# Editing a nanobody against a HigA antidote protein

We start with a nanobody modelled against a bacterial addiction module antidote protein of the HigA family. Structures and outcomes alike are computed rather than measured, so each verdict on binding is a prediction drawn from a modelled interface.

Our target: MEKLRNITPGEILLEEFLIPLEISQYRLSKDLEIPQTRVSEIIKGNRRISADTAVRLSAYFGNSAKFWLGLQDDYDIENEMSEKSNEVKRIIRIRKVKEKIKTANDEIF

Our starting nanobody: QLQLVESGGGLVQAGGSMRLSCAASRNVERYYVGWHRQAPGKQRELVAKILFRTTKYADSVKGRFTISRDNTKNTVYLQMNSLKVEDTAVYYCAARDFQTSETYWGQGTQVTVSS

This is the structural model for those sequences.
């Protein structure tokens, strides 16, 4: 089993919206006019919340699309940082080398 | 500019209980707040996380640890029950804003579980 991961956007949708409001996944899919499989896959953490889904969710619950997209973006960023730590470190080294060259040039005069 | 201060650590016998507190300098309702721990010579690991009322736990602590928050006090708690020697570590509170992905850390509190 892998290390503990972030709470997914689907977990927030389920635990903070659907369960307290007594809305089934089926009713949500009908009201949002999206496939039930999209709803279930989002809840299970197997599908991202797209901008299309975020707009539909925000219209339905009365919050912002950026609430849903922010949850999704943060989740995706954390996963990428975990998976690509070596690549990110290499890119950071490149930037630091360029910053050192720029600082040296600025100090000539 | 979010400041986090951990408290409640100390020495406890195996099988005992302890509650850690993470006091924030302002409201953290919209932040992921997590407890991490680092034992000597080991990598830091996330043990519990909360956003709003939704929680997640590492398998090693599930059923023994409970994370909770009191938004009126800007404080997040970690209730640790049935403590084991393996739970000995420095425990850190961290908060991350899911809109900006900025992360803030406390300075840590030592938990030592003796057999």
């Amino acid at each position: 089993m892998e290390k503990l991961r972030n709470i997914t956007p689907g977990e927030i949708l389920l635990e903070e919206f659907l369960i307290p409001l007594e809305i089934s996944q089926y009713r949500l899919s009908k009201d949002l006019e999206i496939p039930q499989t999209r709803v279930s896959e989002i809840i299970k953490g197997n599908r991202r919340i797209s901008a299309d889904t975020a707009v539909r969710l925000s219209a339905y619950f009365g919050n912002s699309a950026k609430f849903w997209l922010g949850l999704q973006d943060d989740y995706d960023i954390e996963n990428e940082m975990s998976e690509k730590s070596n690549e990110v470190k290499r890119i950071i080294r490149i930037r630091k080398v360029k910053e050192k060259i720029k600082t040296a040039n600025d100090e000539i005069f | 500019q979010l400041q986090l201060v951990e408290s409640g650590g100390g020495l406890v016998q195996a099988g005992g209980s302890m509650r850690l507190s993470c006091a924030a300098s302002r409201n953290v309702e919209r932040y992921y707040v997590g407890w991490h721990r680092q034992a000597p010579g080991k990598q830091r690991e996330l043990v519990a996380k909360i956003l709003f009322r939704t929680t997640k736990y590492a398998d090693s602590v599930k059923g023994r640890f409970t994370i909770s928050r009191d938004n009126t006090k800007n404080t997040v708690y970690l209730q640790m029950n049935s403590l084991k020697v393996e739970d000995t570590a420095v425990y850190y509170c961290a908060a991350r804003d899911f809109q900006t992905s900025e992360t803030y850390w406390g300075q840590g509190t030592q938990v030592t579980v003796s057999s």

Numbering is sequential along each chain and follows no antibody scheme.

The binder's CDR2 lies across the target's N-terminal loop and the helix that follows, with binder K56 and R53 forming salt bridges to target E11 and E16. In CDR3, binder F98 rests on a second helix around target L71, while binder R96 pairs with target D74 and E78. Each trial edits the current lead, which for now is this starting design, and is compared with it.

## Trial 1: D to S at position 97

Binder D97, in CDR3, only grazes target D74. With serine, predicted binding is far weaker, and no reliable pose emerges. So faint a contact doesn't explain the drop; perhaps the aspartate helps shape its own loop.

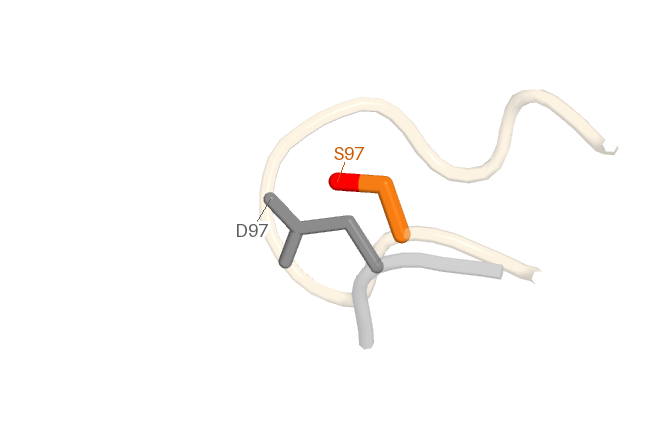
D to S at position 97 on the earlier pose, with the old side chain gray, the new one orange, and no target residue near enough to appear in blue. Only one of the repeated predictions is pictured each time, with dashes for its possible hydrogen bonds; the text follows the consensus of the predictions, so the two can differ.

## Trial 2: Y to W at position 57

Binder Y57, in CDR2, brushes target L4. Tryptophan leaves predicted binding about the same. The larger ring also just skims that leucine, apparently adding little, and we keep tyrosine.

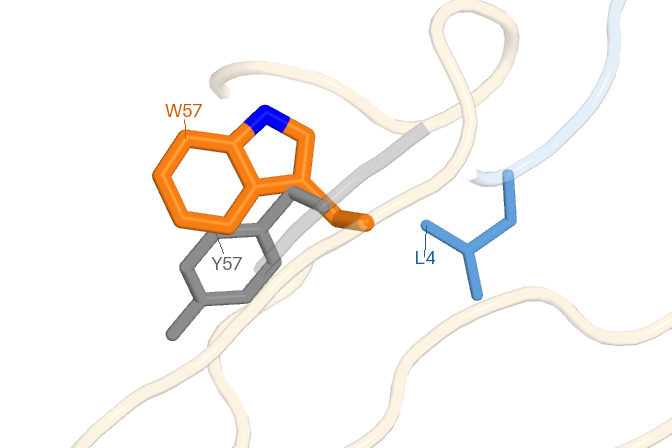
Y to W at position 57, beside target L4.

## Trial 3: F to L at position 98 and S to H at position 101

In CDR3, binder F98 lies against target F67, G70, L71 and D74, and binder S101 hydrogen-bonds to that same aspartate. The pair of edits makes predicted binding much weaker. There is no dependable pose, and this trial alone cannot tell us which edit is responsible.

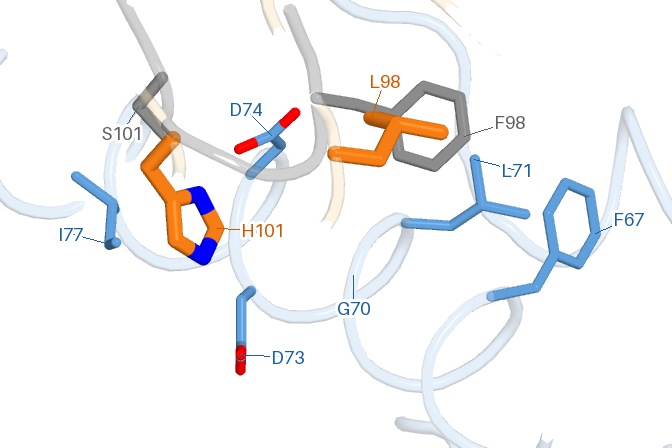
F to L at position 98 and S to H at position 101, along the target helix from F67 to I77.

## Trial 4: Y to E at position 32

Binder Y32, in CDR1, touches target I7 and D74 and hydrogen-bonds to the backbone of I7. Predicted binding is weaker with glutamate. It hardly reaches target I7, and binder T54 loses its hydrogen bonds to target E16. A negative charge may be unwelcome so near the target's acidic D74 and E78.

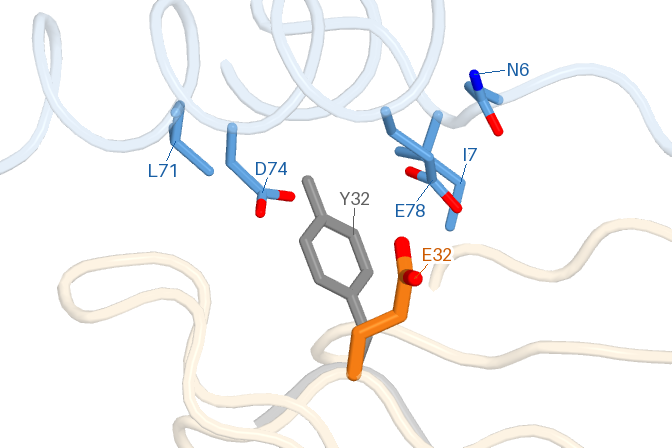
Y to E at position 32, near target I7, D74 and E78.

## Trial 5: K to M at position 56

Binder K56, in CDR2, leans on target L4 and I7 and pairs with target E11. The edit gives weaker predicted binding. Methionine stretches along the target from L4 to I7 but cannot form the salt bridge, which suggests that charge is worth more here than extra packing.

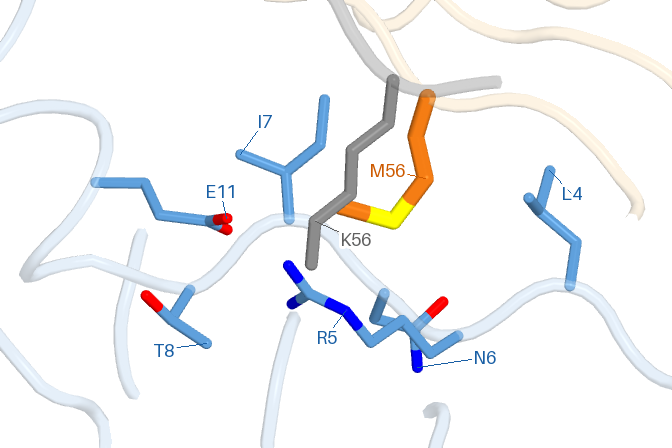
K to M at position 56, with target L4 through T8 and E11.

## Trial 6: R to G at position 53

Binder R53, in CDR2, engages target E16 through packing, a salt bridge and a backbone hydrogen bond. With glycine, predicted binding is far weaker, and the binder cannot be placed with confidence. In this design, the loop may depend on the side chain's hold on that glutamate.

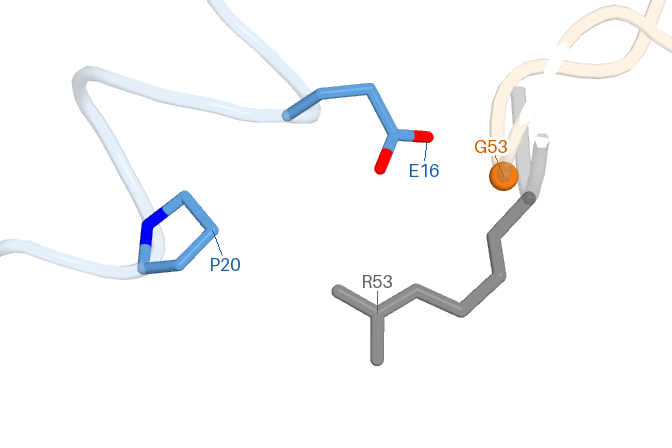
R to G at position 53 on the earlier pose, with target E16 and P20.

## Trial 7: I to F at position 50

Binder I50, in CDR2, makes only glancing contact with target I7. Phenylalanine brings much weaker predicted binding and no trustworthy pose. The contacts offer no explanation, though a bulky ring could disturb the nanobody's own packing.

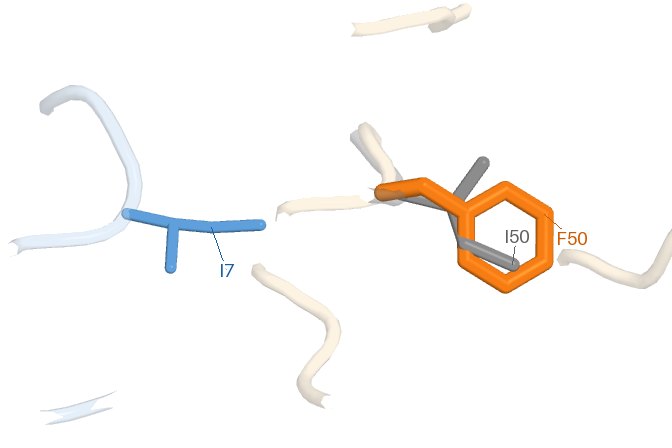
I to F at position 50 on the earlier pose, near target I7.

## Trial 8: F to G at position 52 and R to N at position 96

Binder F52, in CDR2, rests on target E16 and F67, while binder R96, in CDR3, bridges to target D74 and E78. Predicted binding comes out far weaker, with the pose unresolved. A ring and a positive charge vanish together, and either loss could matter.

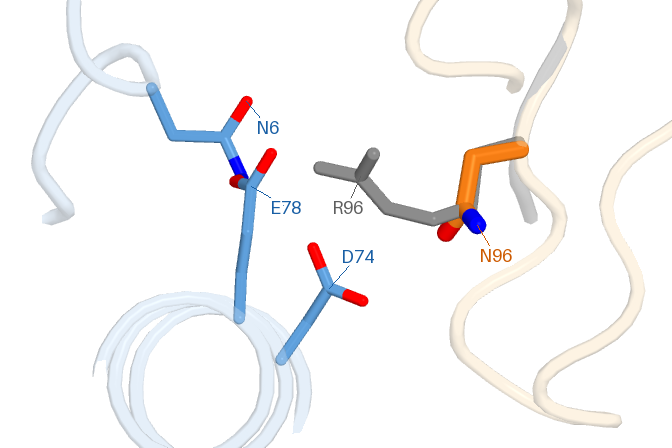
R to N at position 96 on the earlier pose, with target N6, D74 and E78.

## Trial 9: R to W at position 96

Now binder R96, the partner of target D74 and E78, changes alone. Predicted binding is again much weaker. Tryptophan still lies against target D74, but the salt bridges are gone, as is the hydrogen bond from binder S101. This acidic patch seems to need a positive charge that bulk cannot replace.

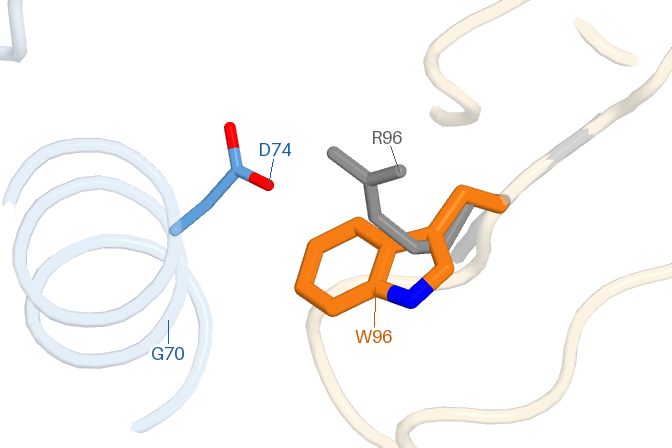
R to W at position 96, with the old binder laid onto the new pose beside target G70 and D74.

## Trial 10: F to L at position 98

Binder F98 covers target F67, G70, L71 and D74, and this time it is the only residue edited. Leucine makes predicted binding far weaker and leaves no credible pose, so this edit alone could account for trial 3. A flat ring probably suits the helix surface over target G70 better than a branched chain does.

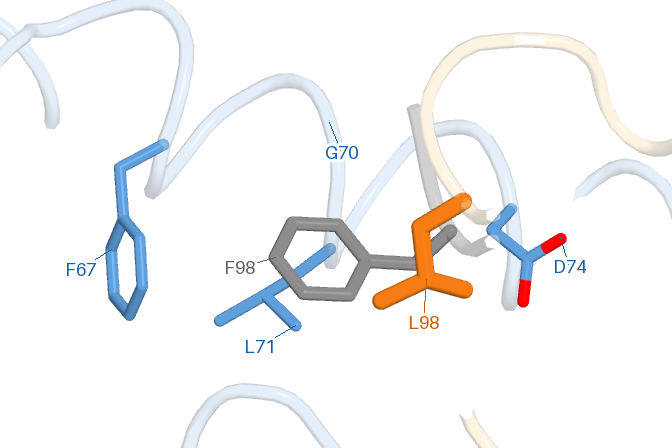
F to L at position 98 on the earlier pose, facing target F67, G70, L71 and D74.

## Trial 11: A to I at position 58

We are still working from the starting design, where binder A58, in CDR2, scarcely reaches target L4. With isoleucine, predicted binding is stronger, and this becomes the current lead. The longer side chain settles against that leucine, plausibly burying more hydrophobic surface. Elsewhere, binder F52 picks up target I12, while binder S101 loses its hydrogen bond.

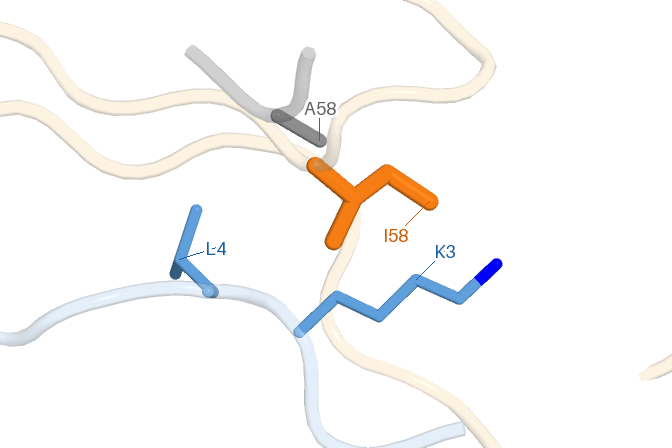
A to I at position 58, beside target K3 and L4.

## Trial 12: F to L at position 52 and Y to K at position 57

Binder F52 now touches target I12, E16 and F67, and binder Y57 skims target L4. Predicted binding turns weaker, so neither edit stays. Leucine keeps contact with target E16 but loses the hydrophobic partners. That is a likely cause, although the lysine may contribute.

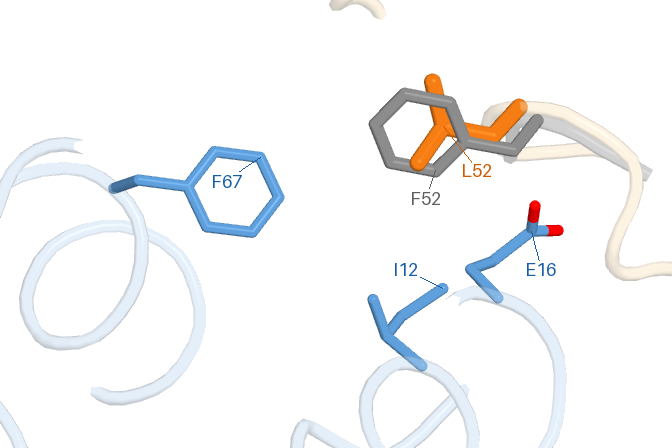
F to L at position 52, with target I12, E16 and F67.

## Trial 13: R to E at position 30

Binder R30, in CDR1, sits at the fringe of target F67. Reversing its charge gives stronger predicted binding, and we carry the edit forward. Glutamate lies against that ring, while binder Q99 loses a hydrogen bond to the backbone of target K66. Closer packing may help, as may removing a positive charge from the region of that lysine.

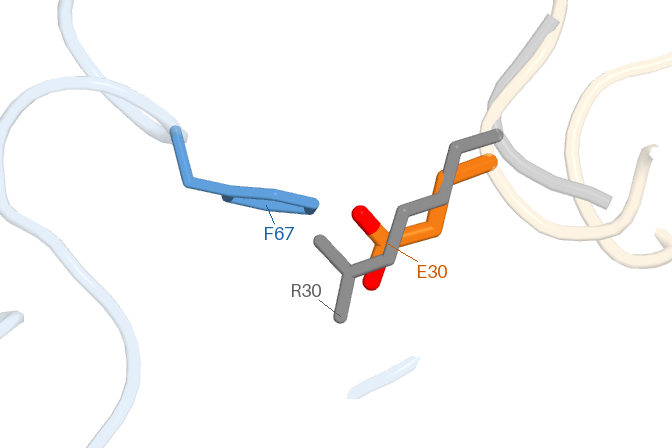
R to E at position 30, next to target F67.

## Trial 14: R to G at position 53

In the current lead, binder R53 makes just a backbone hydrogen bond to target E16. This time predicted binding is essentially unchanged, and arginine stays. Glycine preserves the backbone bond. Unlike in trial 6, the side chain has no salt bridge to lose, which may explain why the same edit fares so differently.

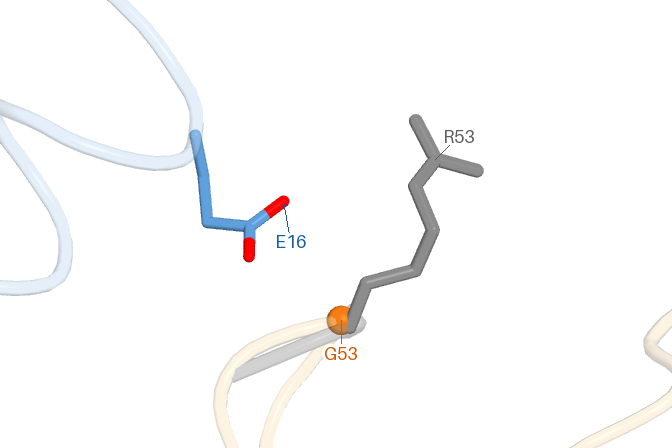
R to G at position 53, beside target E16.

## Trial 15: V to I at position 33

Binder V33, in CDR1, lightly touches target F109. Predicted binding holds about level, and we retain valine. Isoleucine finds no consistent target contact, so this side chain probably contributes little directly.

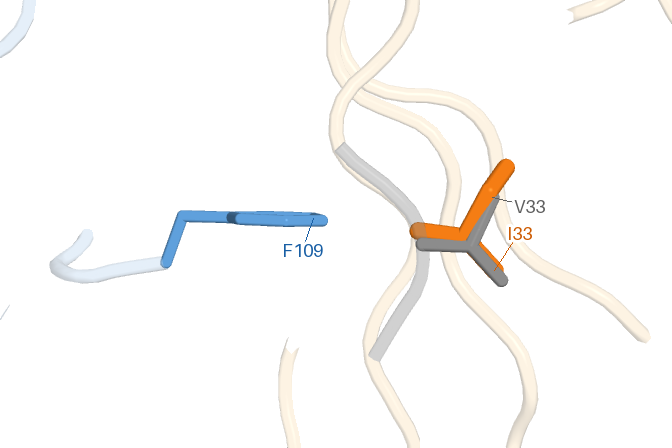
V to I at position 33, near target F109.

## Trial 16: T to W at position 54 and R to Y at position 96

Binder T54, in CDR2, nestles against target I7 and I12 and hydrogen-bonds to target E16. Binder R96 pairs with target D74 and touches target F109. Predicted binding is far weaker, and we discard both edits. The pose shifts, with tryptophan spreading over target I7, E11, I12 and E15 and tyrosine keeping target F109. The lost hydrogen bonds, the lost salt bridge or crowding could each be responsible.

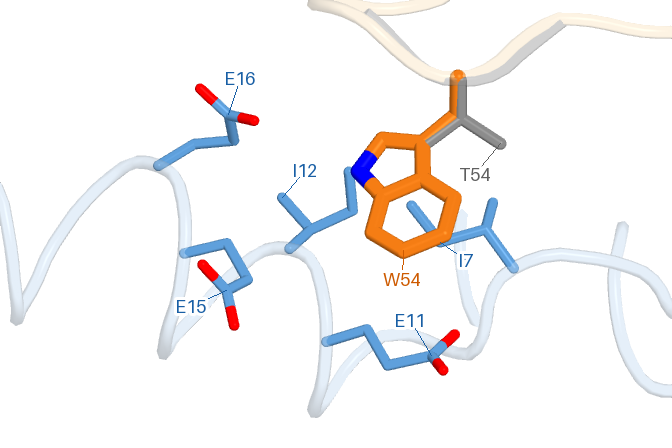
T to W at position 54, with the old binder laid onto the new pose among target I7, E11, I12, E15 and E16.

## Trial 17: Y to L at position 32 and Q to T at position 99

Binder Y32 now rests on target I7 and F109, and binder Q99, in CDR3, on target F67. Together the edits yield stronger predicted binding, and both enter the current lead. Leucine retains target F109, and threonine touches target K66 as well as F67. Binder E30 gains a hydrogen bond to target N63 and binder F52 reaches target F17, though contacts with target N6 are lost. The fit around target F67 may be better, but we cannot credit either edit alone.

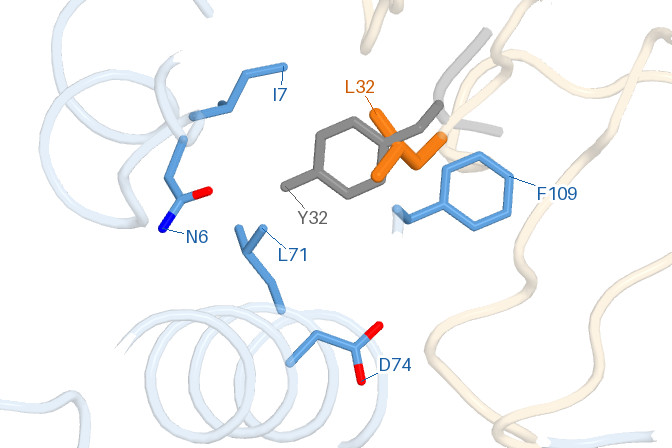
Y to L at position 32, with target I7, D74 and F109 nearby.

## Trial 18: R to Y at position 96 and F to G at position 98

Binder R96 holds target D74 and F109, while binder F98 covers target F67, G70, L71 and D74. The result is much weaker predicted binding, so the current lead stands. Tyrosine touches target D74 and hydrogen-bonds to the backbone of target G70, while glycine hardly meets the helix. Losing the charge and the ring probably both hurt, in keeping with trials 9 and 10.

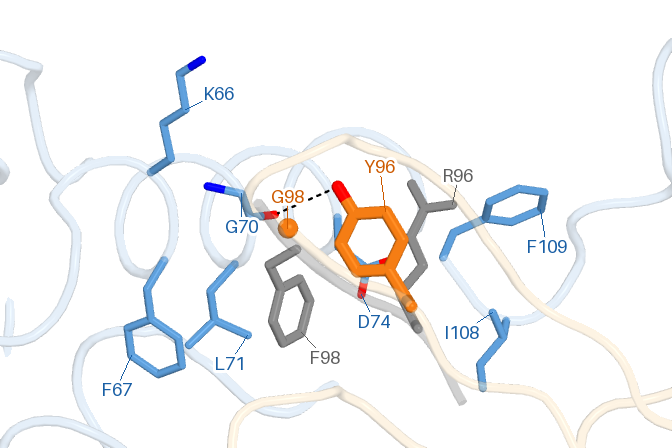
R to Y at position 96 and F to G at position 98, near target F67, G70, L71, D74 and F109.

## Trial 19: L to I at position 32

Binder L32 sits against target F109. Its isomer makes no real difference to predicted binding, and leucine remains. Isoleucine gives up that contact and only grazes target D74. Binder K49 regains a hydrogen bond to target N6 as binder E30 loses its own to target N63, so the changes may roughly cancel.

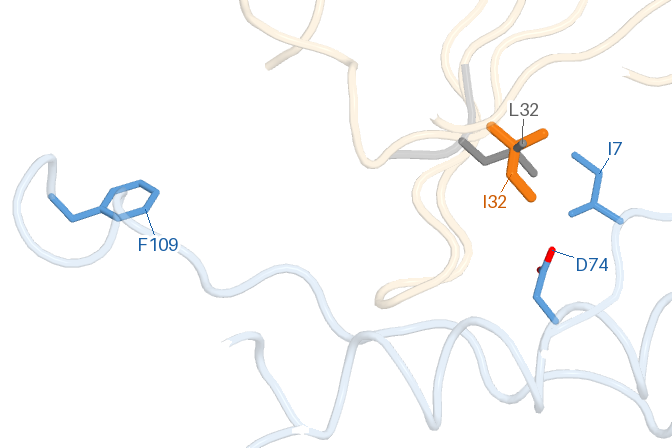
L to I at position 32, with target I7, D74 and F109.

## The edits carried forward

The best design comes from trial 17. It combines R to E at position 30, Y to L at position 32, A to I at position 58 and Q to T at position 99. Its predicted binding is far stronger than the starting design's, and its interface is modelled with confidence.

Its sequence: QLQLVESGGGLVQAGGSMRLSCAASRNVEEYLVGWHRQAPGKQRELVAKILFRTTKYIDSVKGRFTISRDNTKNTVYLQMNSLKVEDTAVYYCAARDFTTSETYWGQGTQVTVSS

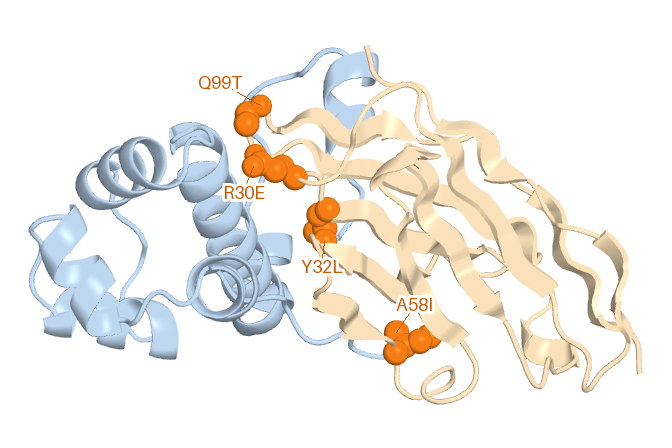
The whole final complex, with the target pale blue, the binder pale orange, and side chains that differ from the start as orange spheres.

## What this target wants from a binder

The predictions favor hydrophobic packing flanked by positive charges that meet the target's acids. On the binder, that means phenylalanine at 98 over target G70 and L71, arginine at 96 for target D74, and lysine at 56 for target E11. Phenylalanine at 52 and a small hydrogen-bonding residue at 54 also look valuable, though that evidence comes from paired edits. Arginine is the safer choice at 53, where tolerance for glycine depends on the surrounding design.

Around this core, predicted binding is stronger with isoleucine at 58 against target L4, glutamate at 30 near target N63 and F67, and the pairing of leucine at 32 with threonine at 99. Isoleucine serves about equally well at 32.

The predictions argue against an acid at binder position 32, against shrinking the ring at 98, and against trading the charges at 56 and 96 for hydrophobic bulk. They also urge care with binder I50 and D97, which hardly meet the target, yet where the edits tried make predicted binding far weaker.